Designing a minibinder for a Bacillus zinc ribbon domain-containing protein

The surface covered by the binder is mostly helical. Aromatic and aliphatic side chains surround a glycine near its middle, with a polar loop at one end and charged residues toward the other. It belongs to a zinc ribbon domain-containing protein from Bacillus.

Target sequence: MKTCAYCGSELASNYCSYCEMNLKPDDILENGQRKKHTLSYEPDPADIYKSTPELLKSKTIELIFLLKYARKYRSDVYNGRVNIYRAKQAGQSNEQLEQFQQDSYKEYEKATRKVWVIENIIADRIGYIPEEINDKFLFAYLNKIEKKQGKLMMMKSRS

Starting minibinder, 65 residues: SNATALKNIIQIAKFLFMFAIPKLRRRRHDDDDDDDDDSDEEIRELAEKMLSEMAEIVLGLLAQL

Structure prediction before any mutation:
Amino acid sequence: MKTCAYCGSELASNYCSYCEMNLKPDDILENGQRKKHTLSYEPDPADIYKSTPELLKSKTIELIFLLKYARKYRSDVYNGRVNIYRAKQAGQSNEQLEQFQQDSYKEYEKATRKVWVIENIIADRIGYIPEEINDKFLFAYLNKIEKKQGKLMMMKSRS
Amino acid sequence: SNATALKNIIQIAKFLFMFAIPKLRRRRHDDDDDDDDDSDEEIRELAEKMLSEMAEIVLGLLAQL
């Protein structure tokens, strides 16, 4: 029995009369089932380079992982640039290193803007920007996703 | 000292390597084409170019010791 993913109404077509909308295929489910929001795989860290429109399509839990990755990468680029500065203060430099220092600044800017994109998408969804994303926070979030999917949307028949 | 200078070179080499990995991953993510032969060749060429640039930096610094 086909049912609307939002209200659980039985469907004869892709239109839900209670919600007053046409449903995407992913929003047409069976027997009052809810959409699954479980995470099958931890996101690939390279996904931080997805465009803003593609990041908008990501699940919130995926974006939280990506924010952790983007912040880590920004910090790593920053620290690497500090190491270049220290080497230069010690008289260690060449033309190729100077070019790399400039290129790494551009990478720092890219990473910073990706952090801001992901932060603002998350804030639009949950109302704040997470300040610390550690393993404890992530495991608690994942546990809620796995165990708190909600009951089936089924109305009992009146007799 | 040479020990300090070598430590700095090692840290720069680590940064160069860390810098290269995301660029290679970005290249693979941007490739929607299923033509594996052409995609693998482009990634190999990018990796070789990046390794050559890294080697130029590191060897140049080592030559200053």

The binder's first helix runs along this surface, from target Gln92 in the loop to target Tyr49, while its second helix meets the target between Gln92 and Phe100. All the complexes here are computer models, and the binding outcomes are predicted from them rather than measured. Each step makes changes in the binder and is compared with the working design, the best one up to that point.

Step 1. What does p.Leu16Ala + p.Phe19Tyr + p.Arg26Glu do to the first helix? Prediction: The variant is expected to be a weaker binder. Ala16 still touches target Phe100, but Tyr19 lacks the phenylalanine's contact with target Asp103. Reversing the charge at 26 costs a hydrogen bond to target Tyr49 and moves the salt bridge from target Glu107 to Lys110, while binder Lys23 pairs with Glu107. This mixed exchange singles out no cause, and the starting design stays.

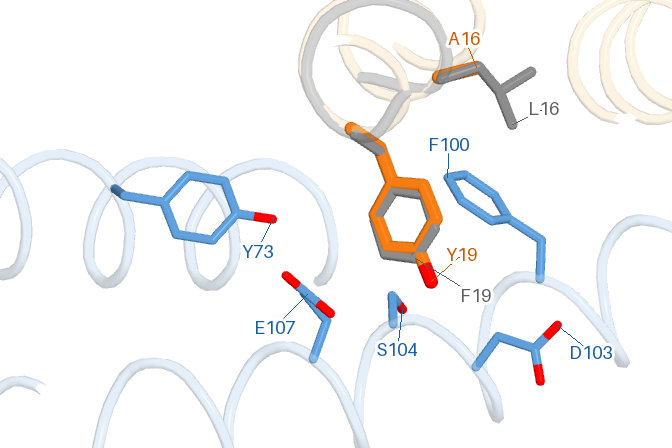
Binder changes p.Phe19Tyr + p.Leu16Ala, with old side chains in gray, new ones in orange, and target residues including Phe100, Asp103 and Glu107 in blue. Throughout, dashed lines are the polar contacts of just the one model drawn; some don't hold up in repeat predictions, and the text doesn't count them.

Step 2. How does p.Phe15Pro + p.Leu16Met + p.Glu56Lys fare? Prediction: It comes out far behind, with no reliable placement on the target. In the working design, Phe15 lies against target Val77, Gly80, Arg81, Ile84, Phe100 and Ser104, whereas Leu16 meets only Phe100 and Glu56 grazes target Asn94 and Gln96. Proline removes the ring and tends to disrupt a helix, making it the likeliest cause.

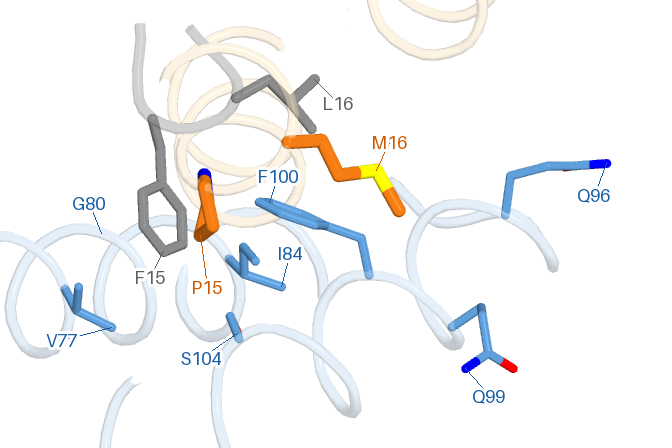
Changes p.Phe15Pro + p.Leu16Met, overlaid on the earlier pose, with target Val77, Gly80, Ile84 and Phe100.

Step 3. What follows from the polar exchanges p.Asn8Gln + p.Arg25Lys + p.His29Gln? Prediction: They are predicted to diminish binding sharply. Before the changes, Asn8 rests on target Ala87 and hydrogen bonds to Gln92, Arg25 forms a salt bridge with target Asp44, and His29 brushes target Asp47. The variant cannot be positioned with confidence, so there are no new contacts to explain the loss.

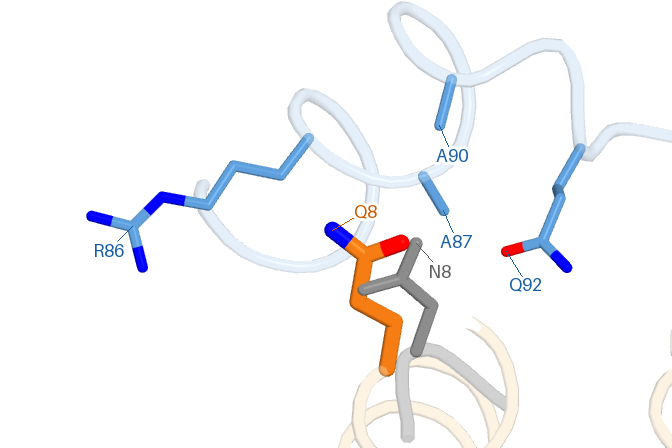
Change p.Asn8Gln beside target Arg86, Ala87, Ala90 and Gln92.

Step 4. Where does p.Phe19Leu + p.Pro22Gly + p.Arg25Gln lead? Prediction: The modelled interface improves. Leu19 keeps contact with target Phe100, Ser104 and Glu107, while Gly22 only skims target Tyr49 and Tyr73, where the proline packs. Gln25 gives up the salt bridge to lie against target Ala46 and Tyr49, and binder His29 now reaches Tyr49 too. Removing proline may let this end of the helix settle differently. All three changes enter the working design.

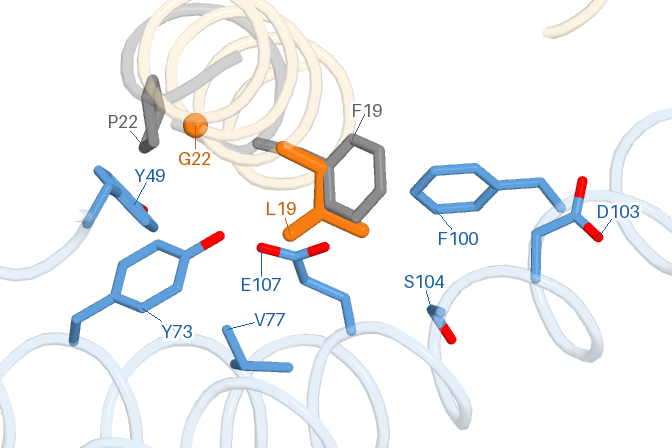
Changes p.Phe19Leu + p.Pro22Gly with target Tyr49, Tyr73, Phe100 and Glu107.

Step 5. How does the target receive the hydrophobic changes p.Ile9Phe + p.Phe15Leu + p.Leu16Trp? Prediction: A much weaker binder is expected. Leu15 no longer reaches target Val77 or Ser104, and the larger residues at 9 and 16 find no new partners. Binder Ile12 gains target Phe100, but contacts with target Gln92 and Gln96 are lost. Leucine plausibly fills the central site less well than a flat ring.

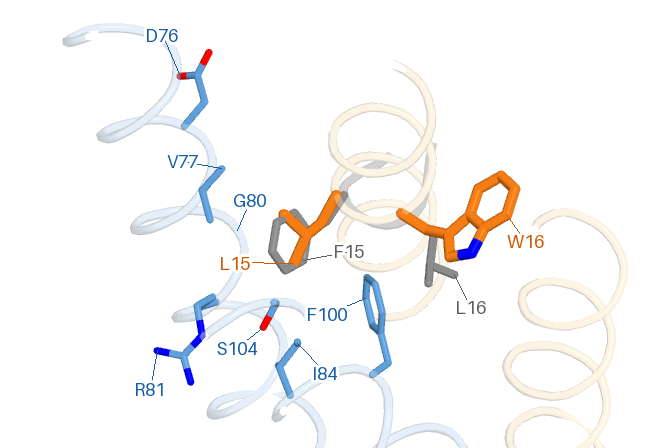
Changes p.Phe15Leu + p.Leu16Trp among target Val77, Gly80, Ile84, Phe100 and Ser104.

Step 6. What is the effect of p.Asn8Gln + p.Gln11Asn + p.Glu56His? Prediction: The modelled interface deteriorates. Gln8 keeps the hydrogen bond to target Gln92 but loses the packing around it, and binder Ala5 loses its backbone bond to that residue. The shorter Asn11 scarcely reaches target Asn83. Because His56 preserves the contacts with target Gln96, the cost probably lies in the first helix.

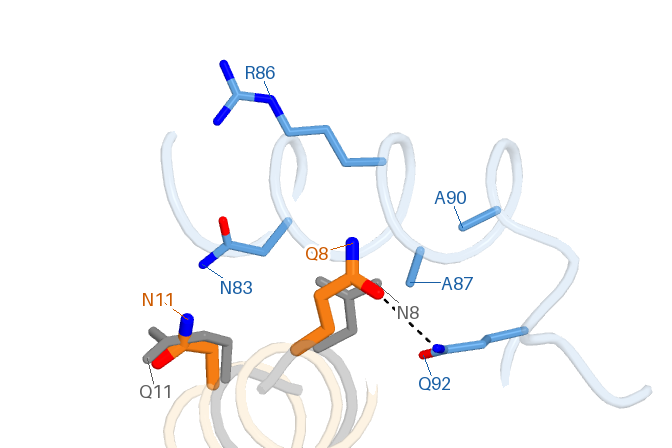
Changes p.Asn8Gln + p.Gln11Asn near target Asn83, Ala87 and Gln92.

Step 7. How does p.Leu16Phe + p.Leu19Val + p.Leu61Tyr compare? Prediction: It comes out behind. Phe16 still meets target Phe100, but Val19 drops target Ser104. On the second helix, Tyr61 retains target Gln92 while losing Ser93 and Leu97. Binder Ile57 also leaves Leu97, and binder Gln11 leaves target Asn83. The tyrosine may be too bulky to nestle beside the loop.

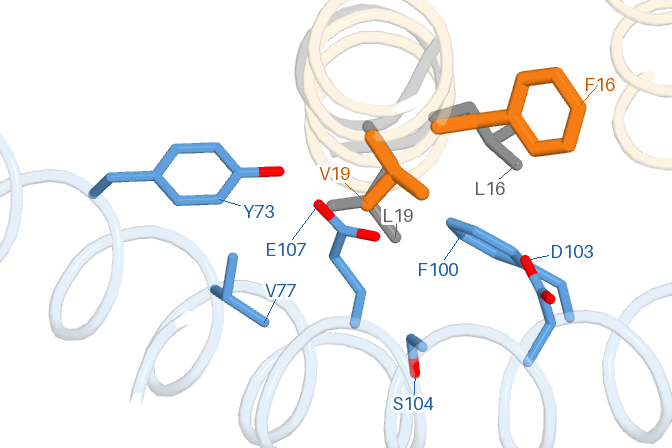
Changes p.Leu19Val + p.Leu16Phe with target Phe100, Ser104 and Glu107.

Step 8. What happens with p.Met18Ile + p.Leu19Tyr + p.Arg26Glu? Prediction: The combination is predicted to boost binding. Ile18 holds target Tyr73 and Asp76 without Val77, and Tyr19 holds target Phe100 and Glu107 without Ser104. Glu26 pairs with target Lys110 and binder Lys23 with target Glu107, although each also has a like charge nearby. Binder Gly22 adds a backbone hydrogen bond to target Tyr49. Tyr19 and Glu26 also appear in step 1, so their value seems to depend on their neighbours. All three changes are carried forward.

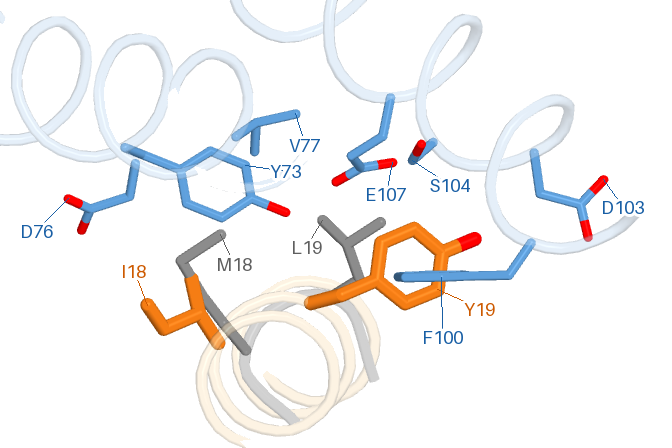
Changes p.Leu19Tyr + p.Met18Ile beside target Tyr73, Asp76, Phe100 and Glu107.

Step 9. What comes of p.Ile9Val + p.Phe15Tyr + p.Ile57Leu? Prediction: The modelled interface deteriorates markedly. Val9 and Leu57 reproduce their predecessors' contacts. Tyr15, however, stays on target Gly80 but trades Val77, Arg81, Ile84, Phe100 and Ser104 for the polar Asp76, Asn79 and Asn83. Binder Asn8 also loses packing against target Gln92. The ring probably moves because its added hydroxyl is hard to bury in the original site.

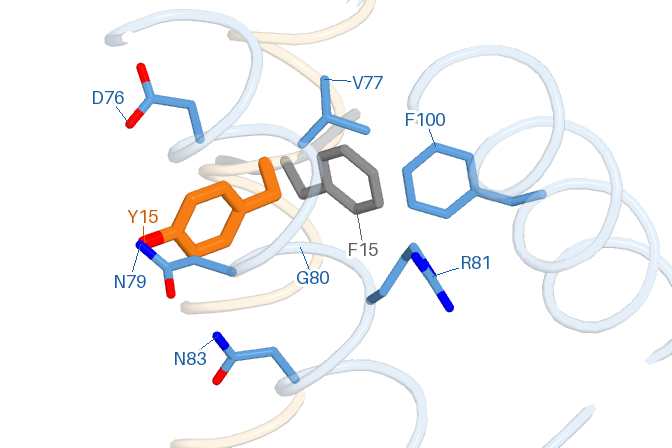
Change p.Phe15Tyr with target Asp76, Asn79, Gly80, Asn83 and Phe100.

Step 10. Where does p.Asn8Gln + p.Phe15Tyr + p.Glu26Asp land? Prediction: It falls far behind, and no dependable bound arrangement emerges. The changes alter Asn8 at the target loop, Phe15 at the centre and Glu26 opposite target Lys110. The first two recur from earlier setbacks, but their shares cannot be separated from that of the shorter acid.

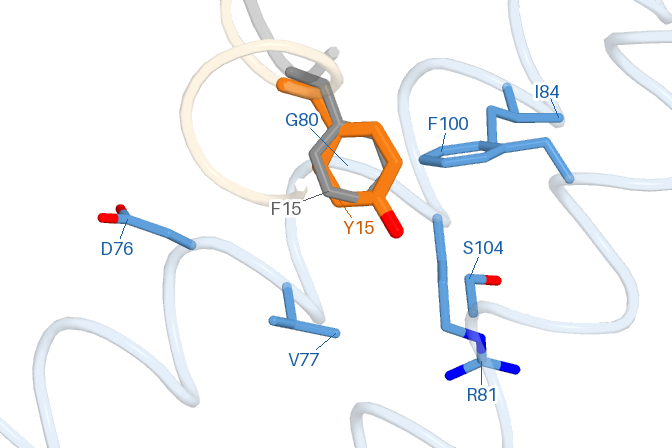
Change p.Phe15Tyr among target Val77, Gly80, Arg81, Ile84 and Phe100.

Step 11. What do the alanines of p.Leu16Ala + p.Phe17Ala + p.Gly22Ala do? Prediction: Expected binding is about the same. Ala16 still touches target Phe100, and position 17 has no lasting target contact either way. Ala22 exchanges the backbone bond to target Tyr49 for packing against Tyr73, while binder Glu56 loses its hydrogen bond to target Gln96. Large side chains at 16 and 17 appear dispensable here, but the working design stays as it is.

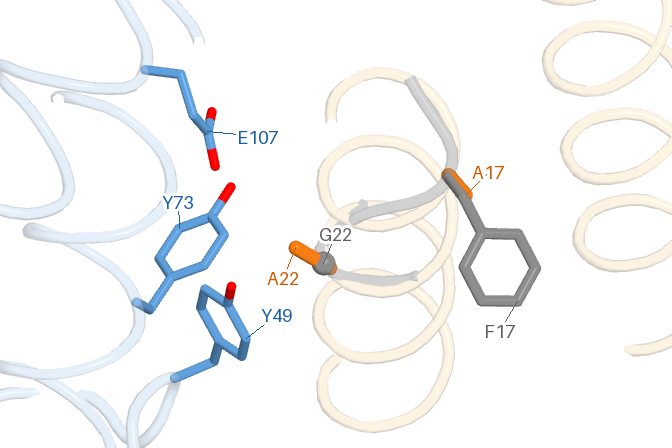
Changes p.Gly22Ala + p.Phe17Ala with target Tyr49, Tyr73 and Glu107.

Step 12. How does p.His29Val + p.Asp32Ser + p.Glu53Met turn out? Prediction: This variant is expected to be a stronger binder. Val29 adds target Ala46 to the histidine's contacts with Tyr49 and Lys50. Met53 reaches target Phe100, where the glutamate has no steady partner, and position 32 stays off the interface. The added nonpolar packing seems to outweigh the loss of hydrogen bonds from binder Gly22 and Glu56. This becomes the working design.

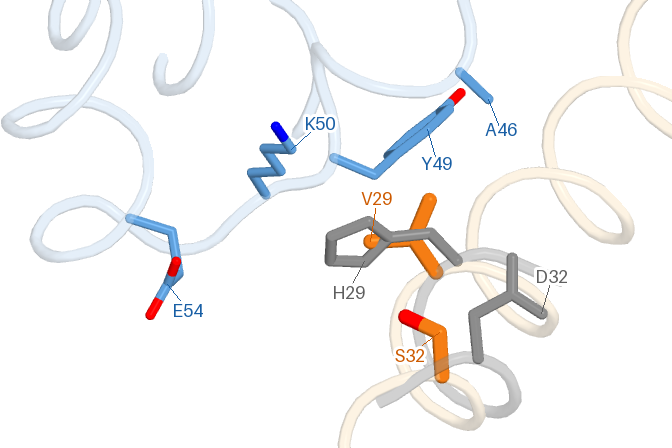
Changes p.His29Val + p.Asp32Ser with target Ala46, Tyr49, Lys50 and Glu54.

Step 13. What results from p.Ile12Ser + p.Met53Tyr + p.Glu56Thr? Prediction: Modelled binding diminishes greatly, and the binder's placement becomes uncertain. In the working design, these positions rest on target Leu97, Phe100 and Gln96, respectively. A small polar serine would be a poor partner for Leu97, though any of the changes could contribute.

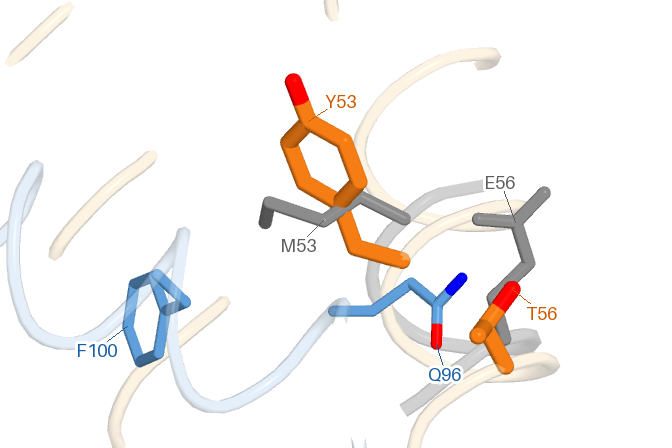
Changes p.Glu56Thr + p.Met53Tyr, overlaid on the earlier pose, with target Gln96 and Phe100.

Step 14. How does the interface respond to p.Tyr19Ile + p.Glu56Asn + p.Leu61Ser? Prediction: It deteriorates substantially in the model. Ile19 adds target Val77, Asn56 keeps target Gln96, and binder Ala5 gains packing against target Gln92. Yet Ser61 merely grazes target Asn94, giving up the leucine's hold on Gln92, Ser93 and Leu97, and binder Ile57 loses its backbone bond to Asn94. A loosened second helix is the likely explanation.

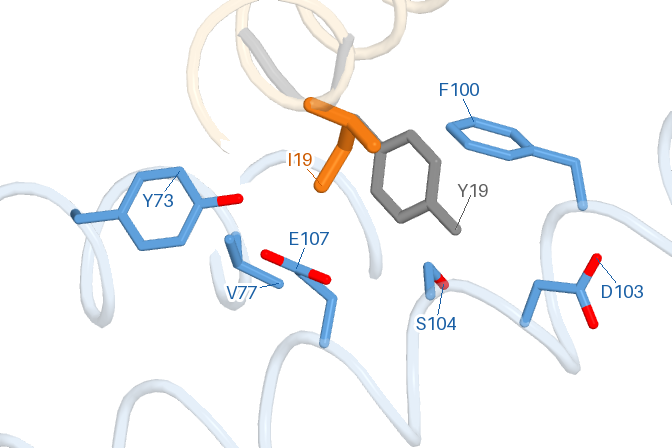
Change p.Tyr19Ile beside target Val77, Phe100 and Glu107.

Step 15. What does p.Lys23Leu + p.Gln25Leu + p.Gly60Arg bring? Prediction: It comes out far behind, and the binder shifts on the target. Position 23 loses its salt bridge to target Glu107, position 25 its packing against target Ala46 and Tyr49, and position 60 its light touch on target Asn94. None of the new side chains finds a steady partner, and the trigger for the shift is unclear.

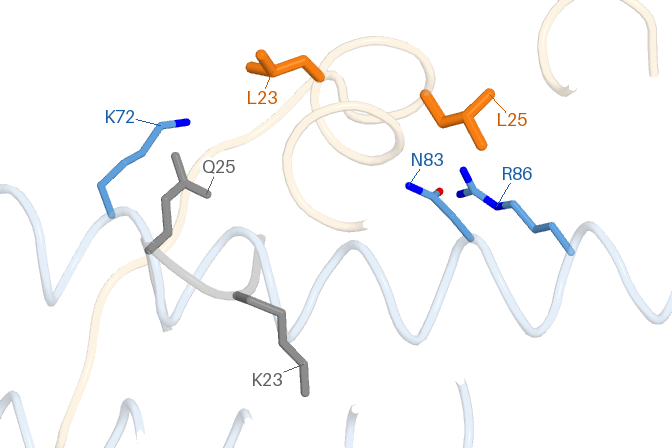
Changes p.Gln25Leu + p.Lys23Leu, with the earlier binder overlaid on the variant's pose, and target Lys72, Asn83 and Arg86.

Step 16. How does p.Ala5Val + p.Tyr19Glu + p.Val29Leu perform? Prediction: It is expected to be a far weaker binder, with no trustworthy model of the complex. The changes enlarge Ala5, whose backbone bonds to target Gln92, and Val29, which lies against target Ala46, Tyr49 and Lys50. Glu19 would put a negative charge where tyrosine meets target Phe100 and Glu107, so repulsion is a plausible contributor.

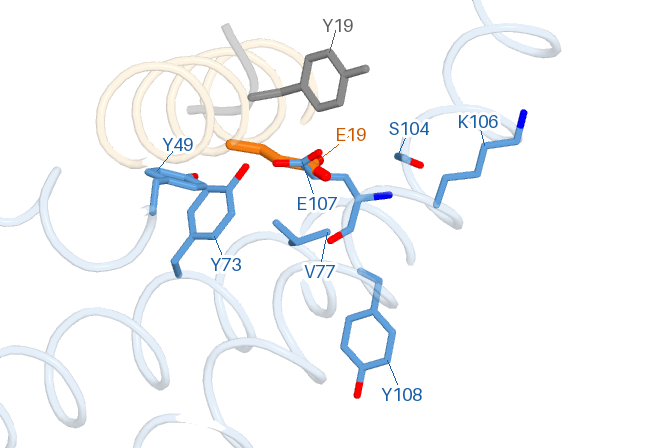
Change p.Tyr19Glu, overlaid on the earlier pose, with target Tyr73, Val77, Ser104 and Glu107.

The best design overall is the one from step 12, which also carries the changes of steps 4 and 8. It comes out far ahead of the start in the prediction, and its interface is modelled with confidence.

Final sequence: SNATALKNIIQIAKFLFIYAIGKLQERRVDDSDDDDDDSDEEIRELAEKMLSMMAEIVLGLLAQL

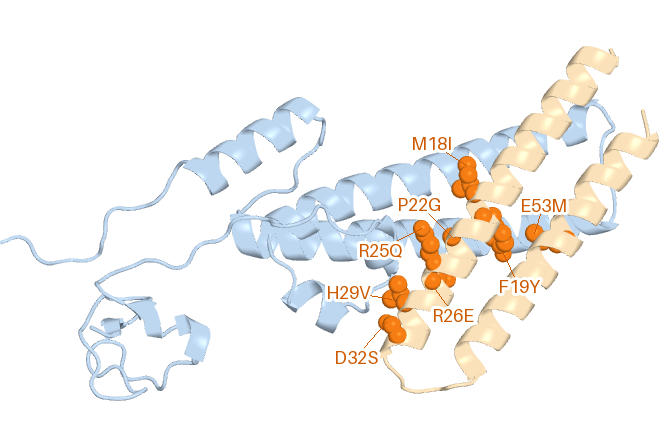
The whole final complex, with the target in pale blue, the binder in pale orange and side chains that differ from the start as orange spheres.

Because changes come in groups, the preferences at single positions are inferences. At the centre, the predictions favor phenylalanine at binder position 15, over target Gly80 and among Val77, Ile84 and Phe100. They favor nonpolar side chains around target Leu97 and Phe100, supplied by binder Ile12, Met53, Ile57 and Leu61. Nearby polar contacts seem sensitive to length, with binder Asn8 suiting target Gln92 and binder Gln11 suiting target Asn83.

Toward the other end, the favored designs have leucine or tyrosine at binder position 19 and no proline at 22. Binder Lys23 and Glu26 complement target Glu107 and Lys110, while binder Gln25 and Val29 cover target Ala46 and Tyr49. The predictions argue against proline, leucine or tyrosine at 15, glutamine at 8, serine at 12 or 61, tyrosine at 61, and an acidic or beta-branched residue at 19, and they show no sign that extra bulk at 16 helps.